Biochemist: The target is a transcription elongation factor from a Candidatus Bathyarchaeota archaeon.

Target sequence: MEGMGRRRRRKTVKRVVRILPKVFPCIICGRRSVSVNIDKNRGVATVICSSCGARGEVEVKPYMTIVDAYGAWTDLVYSGKLNIEGVGRI

Starting nanobody, numbered sequentially: QVQLQESGGGLVQAGGSLRLSCAASGNIDSILYSGWYRQAPGKEREFVAGIIRKFTYYADSVKGRFTISRDNAKNTVYLQMNSLKPEDTAVYYCAALDLRLLEMYWGQGTQVTVSS

A model of the two together, with the target as the first chain:
């Protein structure tokens, strides 16, 4: 029974490692390769497609998740309130 | 589950026009983004046009020639293609994104062939 170390290791490391960021569909190229990174200290999210290079930043509120930031980005892009970098490079 | 069915493809002379339709059915309540993509033989699939709510965006190669629109009563998205060129020849795919589930749904594709 190899359980003696698991409590200390569970407390410090293992649970954090199992949380993976979500990868999103790209509304530009159609591939599932968009990552979203929220910097809560700056109140912004960075949205980047690793396949076609489309990217942007969107302002986020403290309660917003990465899914909320993704939705806000897509809405702002198509409403003309946010420029898209990388569009047309594919 | 969302099903998409394209129609309206075919053979047309250069300079001509076609209108593609994409009818959506199933659990469509959360579908806000719809788009058109195309794939020519030997090439990767590329974005053509997209619509979210009433806002639209176009690839540079089709701006001024293609128009995307949506009829919410019919759950149908259209692509009006004018001034067609041989380089527009491709299989055209309709796509829809469910923002709540983060799932992209694809149609089967419709062939557009533009002859000289």
């Amino acid at each position: 029974m190899e359980g003696m170390g698991r409590r200390r290791r569970r407390k410090t490391v293992k649970r954090v490692v199992r949380i993976l960021p979500k990868v999103f569909p790209c509304i530009i190229c159609g591939r599932r390769s968009v990552s979203v990174n929220i910097d809560k200290n700056r109140g912004v999210a960075t949205v980047i497609c690793s396949s076609c290079g489309a990217r942007g930043e969107v302002e986020v509120k403290p309660y917003m998740t990465i899914v909320d930031a993704y939705g806000a980005w897509t809405d702002l892009v198509y409403s003309g309130k946010l420029n898209i970098e990388g569009v047309g490079r594919i | 589950q969302v099903q998409l069915q394209e129609s309206g493809g075919g053979l047309v002379q250069a300079g001509g026009s076609l209108r593609l339709s994409c009818a959506a059915s199933g659990n469509i309540d959360s579908i806000l983004y719809s788009g058109w993509y195309r794939q020519a033989p030997g090439k990767e699939r590329e974005f053509v046009a997209g619509i979210i709510r009433k806002f639209t965006y176009y690839a540079d190669s089709v701006k001024g020639r293609f128009t995307i629109s949506r009829d919410n009563a019919k759950n149908t998205v259209y692509l009006q293609m004018n001034s067609l060129k041989p380089e527009d020849t491709a299989v055209y795919y309709c796509a829809a994104l469910d923002l709540r589930l983060l799932e992209m749904y694809w149609g089967q594709g419709t062939q557009v062939t533009v002859s000289s």

Structural biologist: All the structures and binding effects we discuss are predicted rather than measured.

Biochemist: What does Y33R do? In CDR1, Y33 lies against target I27 and Y78 and hydrogen-bonds to the I27 backbone.

Structural biologist: It is predicted to be beneficial and becomes the reference, the design we build on and compare against. Arginine trades those contacts for a salt bridge with target D75, while binder F47 gains contact with target Y78. Either may help in this setting.

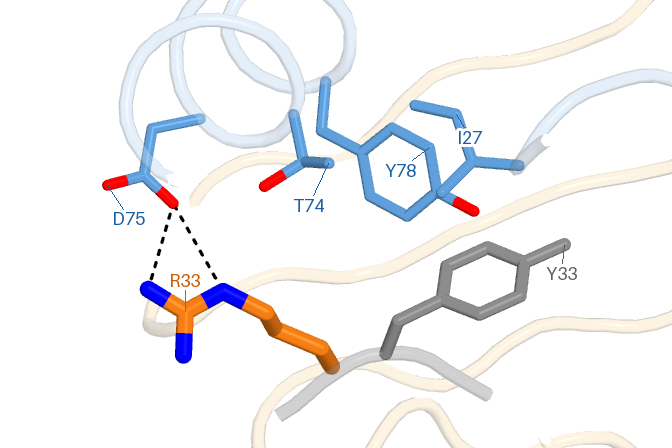
Y33R near target I27, D75 and Y78, with the old side chain gray, the new one orange and target residues blue. The close-ups each come from a single predicted structure, whose polar contacts are dashed; the text goes by what most predictions agree on, which may be fewer bonds.

Biochemist: And L97H, in CDR3? The leucine rests on target P25 and Y70.

Structural biologist: It ranks far worse, and no reliable binding mode emerges. Histidine may be too polar for that hydrophobic patch.

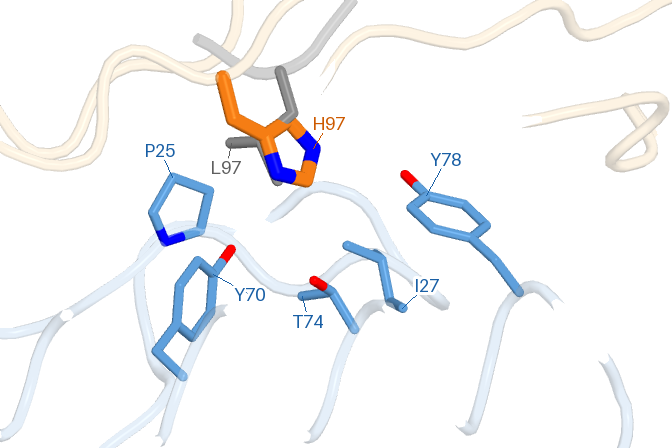
L97H with target P25, I27 and Y70.

Biochemist: What about L97F, at the same patch?

Structural biologist: This too is predicted to bind far worse, with no dependable placement of the binder. Phenylalanine is nonpolar, so leucine's shape probably matters as well.

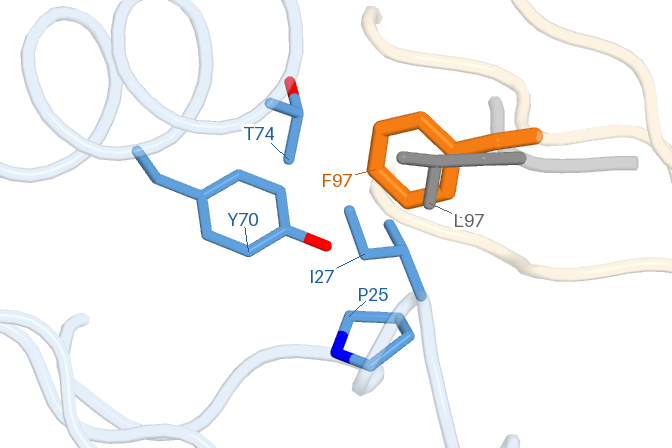
L97F beside target P25, I27 and Y70.

Biochemist: How does I51F + L99T fare? I51 in CDR2 grazes target Y78, and L99 in CDR3 covers target Y70 and G71.

Structural biologist: The pair is predicted to be strongly deleterious and leaves the complex uncertain. A small, polar threonine may cover the target helix poorly, but I cannot separate the two substitutions.

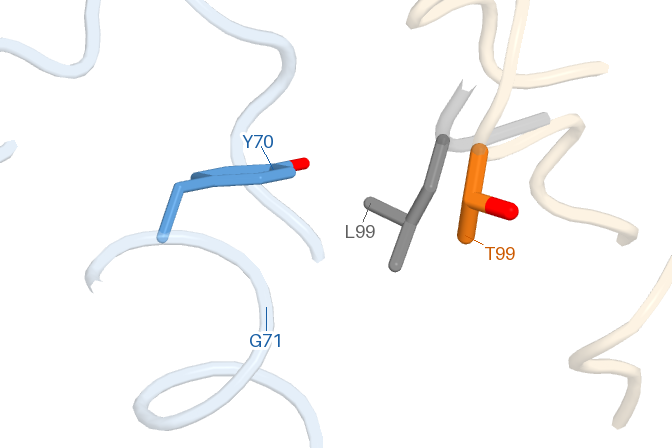
L99T with target Y70 and G71.

Biochemist: What if L97W replaces the leucine facing target P25 and Y70?

Structural biologist: That mutant ranks worse. Tryptophan contacts target I27 instead, and binder E103 loses its salt bridge to target R32. The largest ring costs less than the smaller ones, so fit seems more important than size alone.

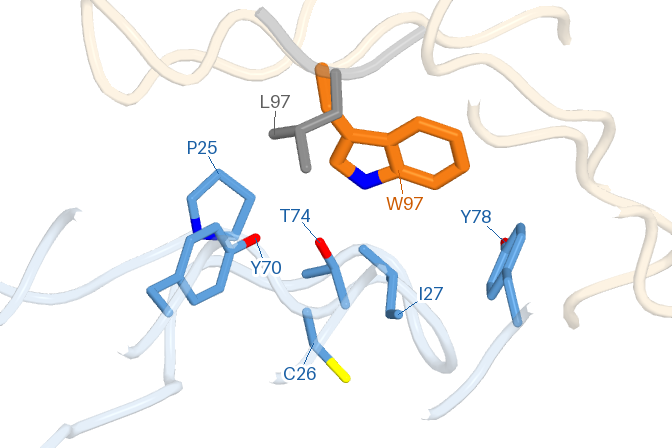
L97W among target P25, I27 and Y70.

Biochemist: In CDR2, Y57 leans on target V77 and Y78. What comes of Y57L?

Structural biologist: It is predicted to bind far better and is the new reference. Leucine keeps target Y78 and reaches V87 and G88 on a target strand. Binder F47 also shifts from target Y78 to V87. A compact aliphatic side chain probably lets that strand settle closer, outweighing the loss of binder R33's salt bridge.

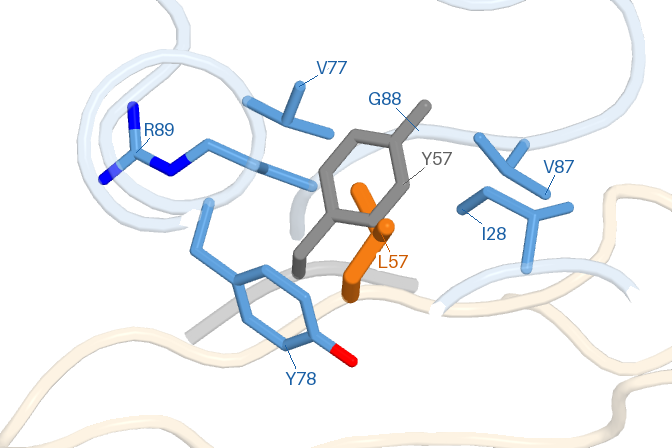
Y57L with target V77, Y78, V87 and G88.

Biochemist: E103 in CDR3 forms a salt bridge with target R32. What happens with E103Y?

Structural biologist: It ranks far worse. Tyrosine only brushes target P25 and R32, and binder F47 and L57 both lose target V87. The charge pair may help hold the wider interface in position.

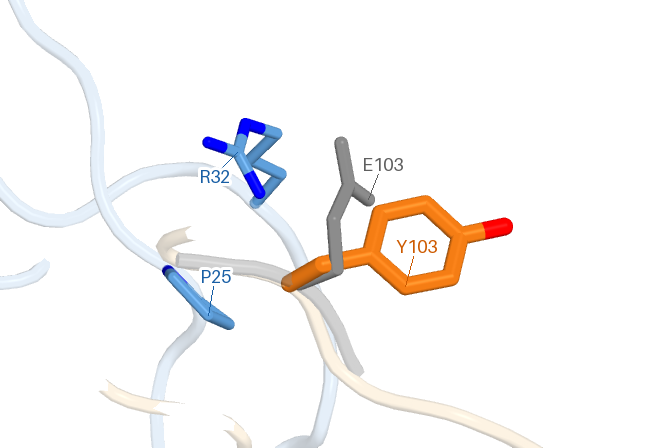
E103Y near target P25 and R32.

Biochemist: And L102V next door? That leucine touches target F24 and V67, and its backbone hydrogen-bonds to target R32.

Structural biologist: It is predicted to be neutral, so the reference keeps leucine. Valine preserves all those contacts, suggesting that a shorter hydrophobic side chain suffices.

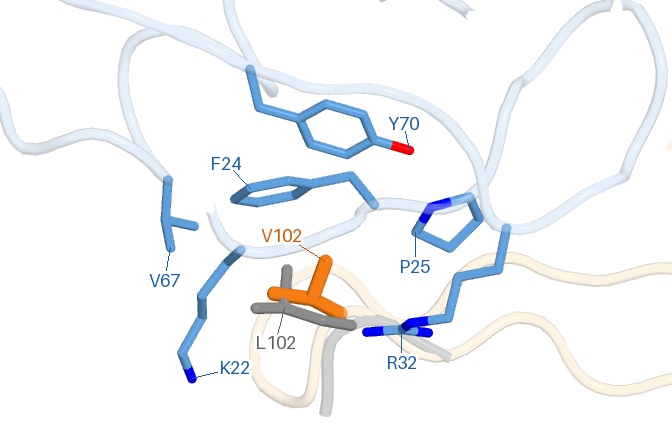
L102V with target F24, R32 and V67.

Biochemist: What about L99W, where the CDR3 leucine sits against target Y70?

Structural biologist: The mutant is predicted to bind far worse. There is no trustworthy arrangement to inspect, so crowding of the target helix by the indole is only a guess.

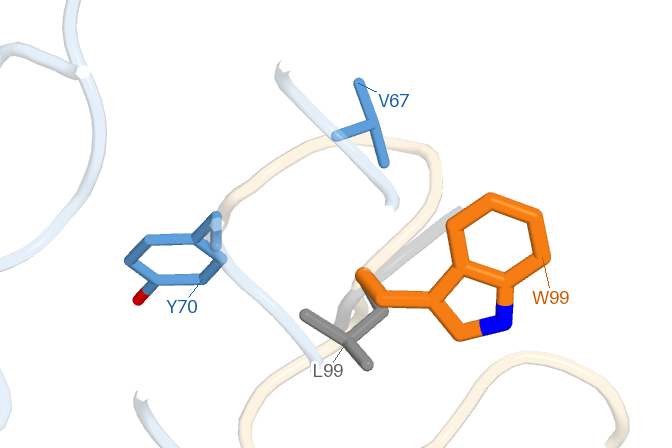
L99W beside target V67 and Y70.

Biochemist: How about I52H + F55N in CDR2? Both original residues contact target Y78, and F55 also meets target S79.

Structural biologist: The pair ranks better, and both enter the reference. Those contacts persist, while H52 hydrogen-bonds to target D75 and N55 to target R89, although binder R53 loses its salt bridge to D75. Polar side chains plausibly suit the charged surroundings of Y78, but neither substitution can take the credit alone.

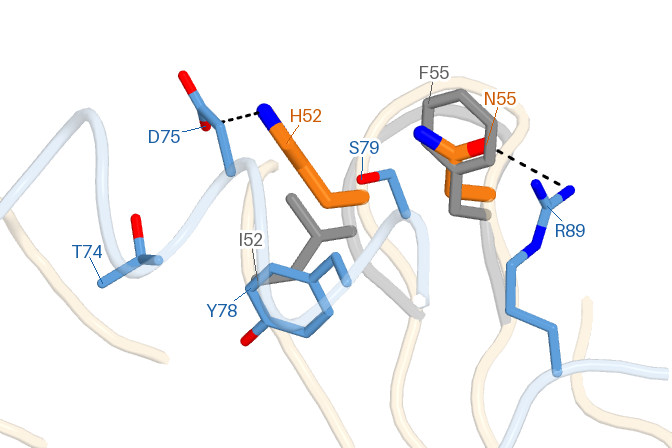
I52H + F55N with target D75, Y78, S79 and R89.

Biochemist: Y58 in CDR2 touches target I90 and shares a backbone hydrogen bond with target G88. What does Y58G do?

Structural biologist: It is predicted to be beneficial and is carried forward. The G88 bond survives, and binder T56 gains hydrogen bonds to the target I90 backbone, though binder H52 loses its bond to target D75. Removing the ring may let CDR2 pair more fully with the target strand.

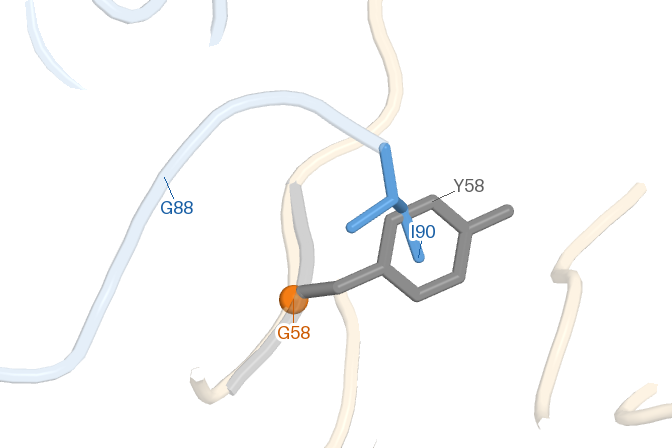
Y58G alongside target G88 and I90.

Biochemist: And N55D? The asparagine contacts target Y78 and S79 and hydrogen-bonds to target R89.

Structural biologist: It ranks about the same, so N55 stays. Aspartate keeps the packing and makes a salt bridge with R89, whose benefit may be offset by the cost of desolvating a charge.

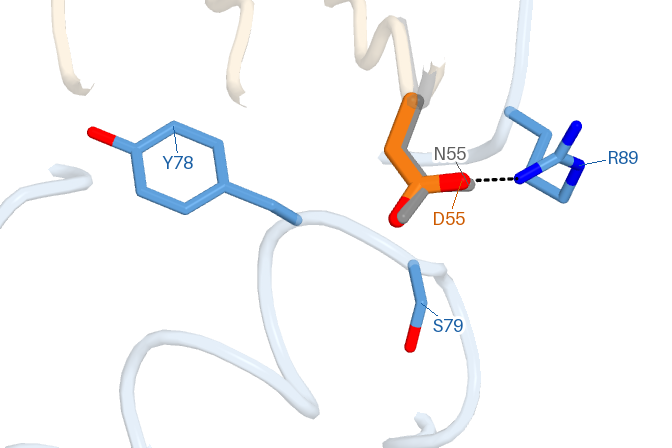
N55D near target Y78, S79 and R89.

Biochemist: Binder L102 now nestles among target P21, F24, V67 and Y70, its backbone still bonded to R32. What about L102F?

Structural biologist: The prediction is neutral, and the reference stands. Phenylalanine keeps the same partners, so this site appears accommodating. Elsewhere, binder L97 loses target Y70, and binder R33 loses the salt bridge to target D75 that the reference has regained.

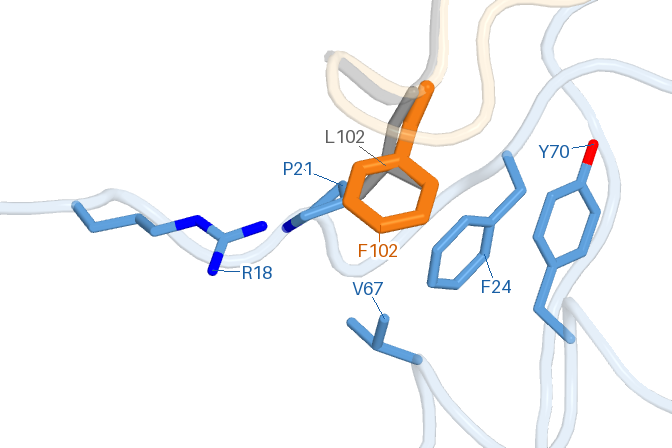
L102F among target P21, F24, V67 and Y70.

Biochemist: What is the effect of G50F + A59M in CDR2? G50 only skims target Y78, as A59 does target G86 and V87.

Structural biologist: Together they are predicted to be deleterious. F50 presses on target V77 and Y78, while M59 makes only glancing contacts. In the binder, L57 loses target V77, T56 loses a hydrogen bond to target I90, and R33 loses its salt bridge. Added bulk at either position may disturb the existing fit.

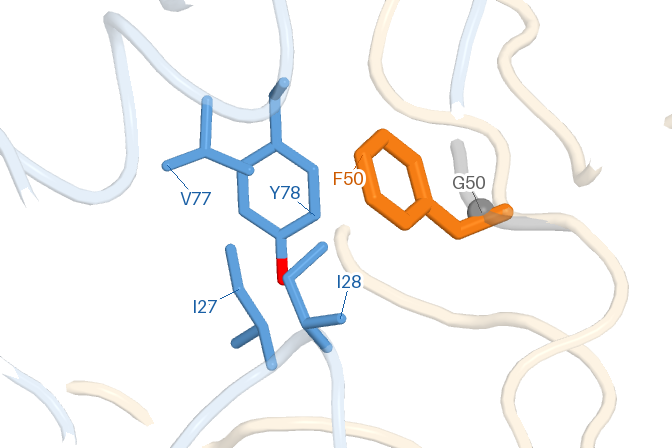
G50F with target V77 and Y78.

Biochemist: And L57I + L102I? L57 lies on target V77, V87 and G88, and L102 on target P21, F24, V67 and Y70.

Structural biologist: This mutant ranks about level with the reference and is not kept. I57 adds target Y78, and I102 exchanges target Y70 for P25. Binder R33 and N55 lose their links to target D75 and R89, respectively. Both sites seem to tolerate the isomer, though opposing effects could cancel.

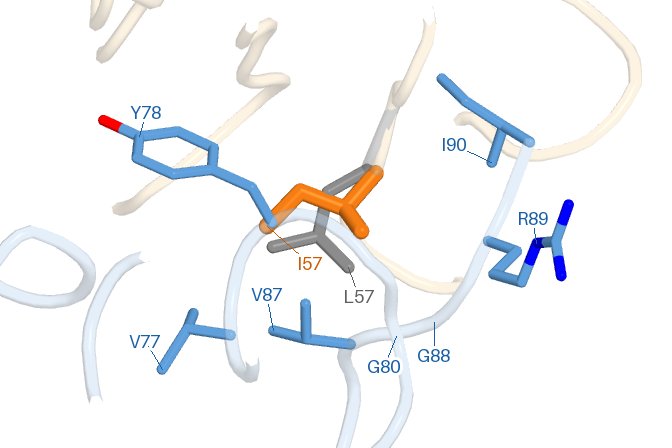
L57I beside target V77, Y78, V87 and G88.

Biochemist: What does the reversion R33Y do? The arginine currently pairs with target D75 and rests against target Y78.

Structural biologist: It is predicted to be neutral, so R33 remains. Tyrosine recovers its original contacts with target I27 and Y78, while binder Y37 shifts its hydrogen bond from the backbone of target I27 to that of I28. Arginine's earlier advantage apparently depends on the surrounding interface.

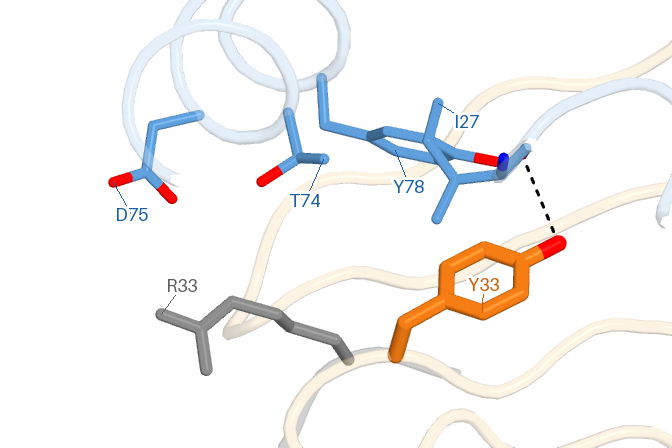
R33Y near target I27, D75 and Y78.

Biochemist: Which design is best overall?

Structural biologist: The one carrying Y33R + I52H + F55N + Y57L + Y58G, which is predicted to bind far better than the starting nanobody.

Its sequence: QVQLQESGGGLVQAGGSLRLSCAASGNIDSILRSGWYRQAPGKEREFVAGIHRKNTLGADSVKGRFTISRDNAKNTVYLQMNSLKPEDTAVYYCAALDLRLLEMYWGQGTQVTVSS

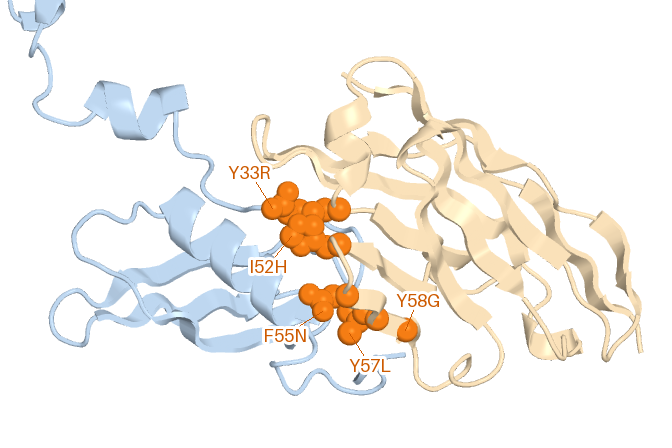
The whole final complex, with the target pale blue, the binder pale orange and side chains that differ from the start as orange spheres.

Biochemist: So what does this target want from a binder?

Structural biologist: In CDR3, the predictions favor leucines at 97 and 99 around target Y70, and glutamate at 103 opposite target R32. Position 102 accepts hydrophobic side chains of several sizes.

In CDR2, they favor a branched aliphatic residue at 57 against target V77 and V87, and glycine at 58, where the backbone runs along target G88 to I90. Histidine at 52 with asparagine or aspartate at 55 suits the area around target Y78 and R89. In that setting, CDR1 position 33 takes arginine or tyrosine. Framework Y37, E44, F47 and W106 contact the target loop from I27 to R31, but their preferences are untested.

The predictions argue against rings at 97, tryptophan at 99, tyrosine at 103, and the combinations I51F + L99T and G50F + A59M.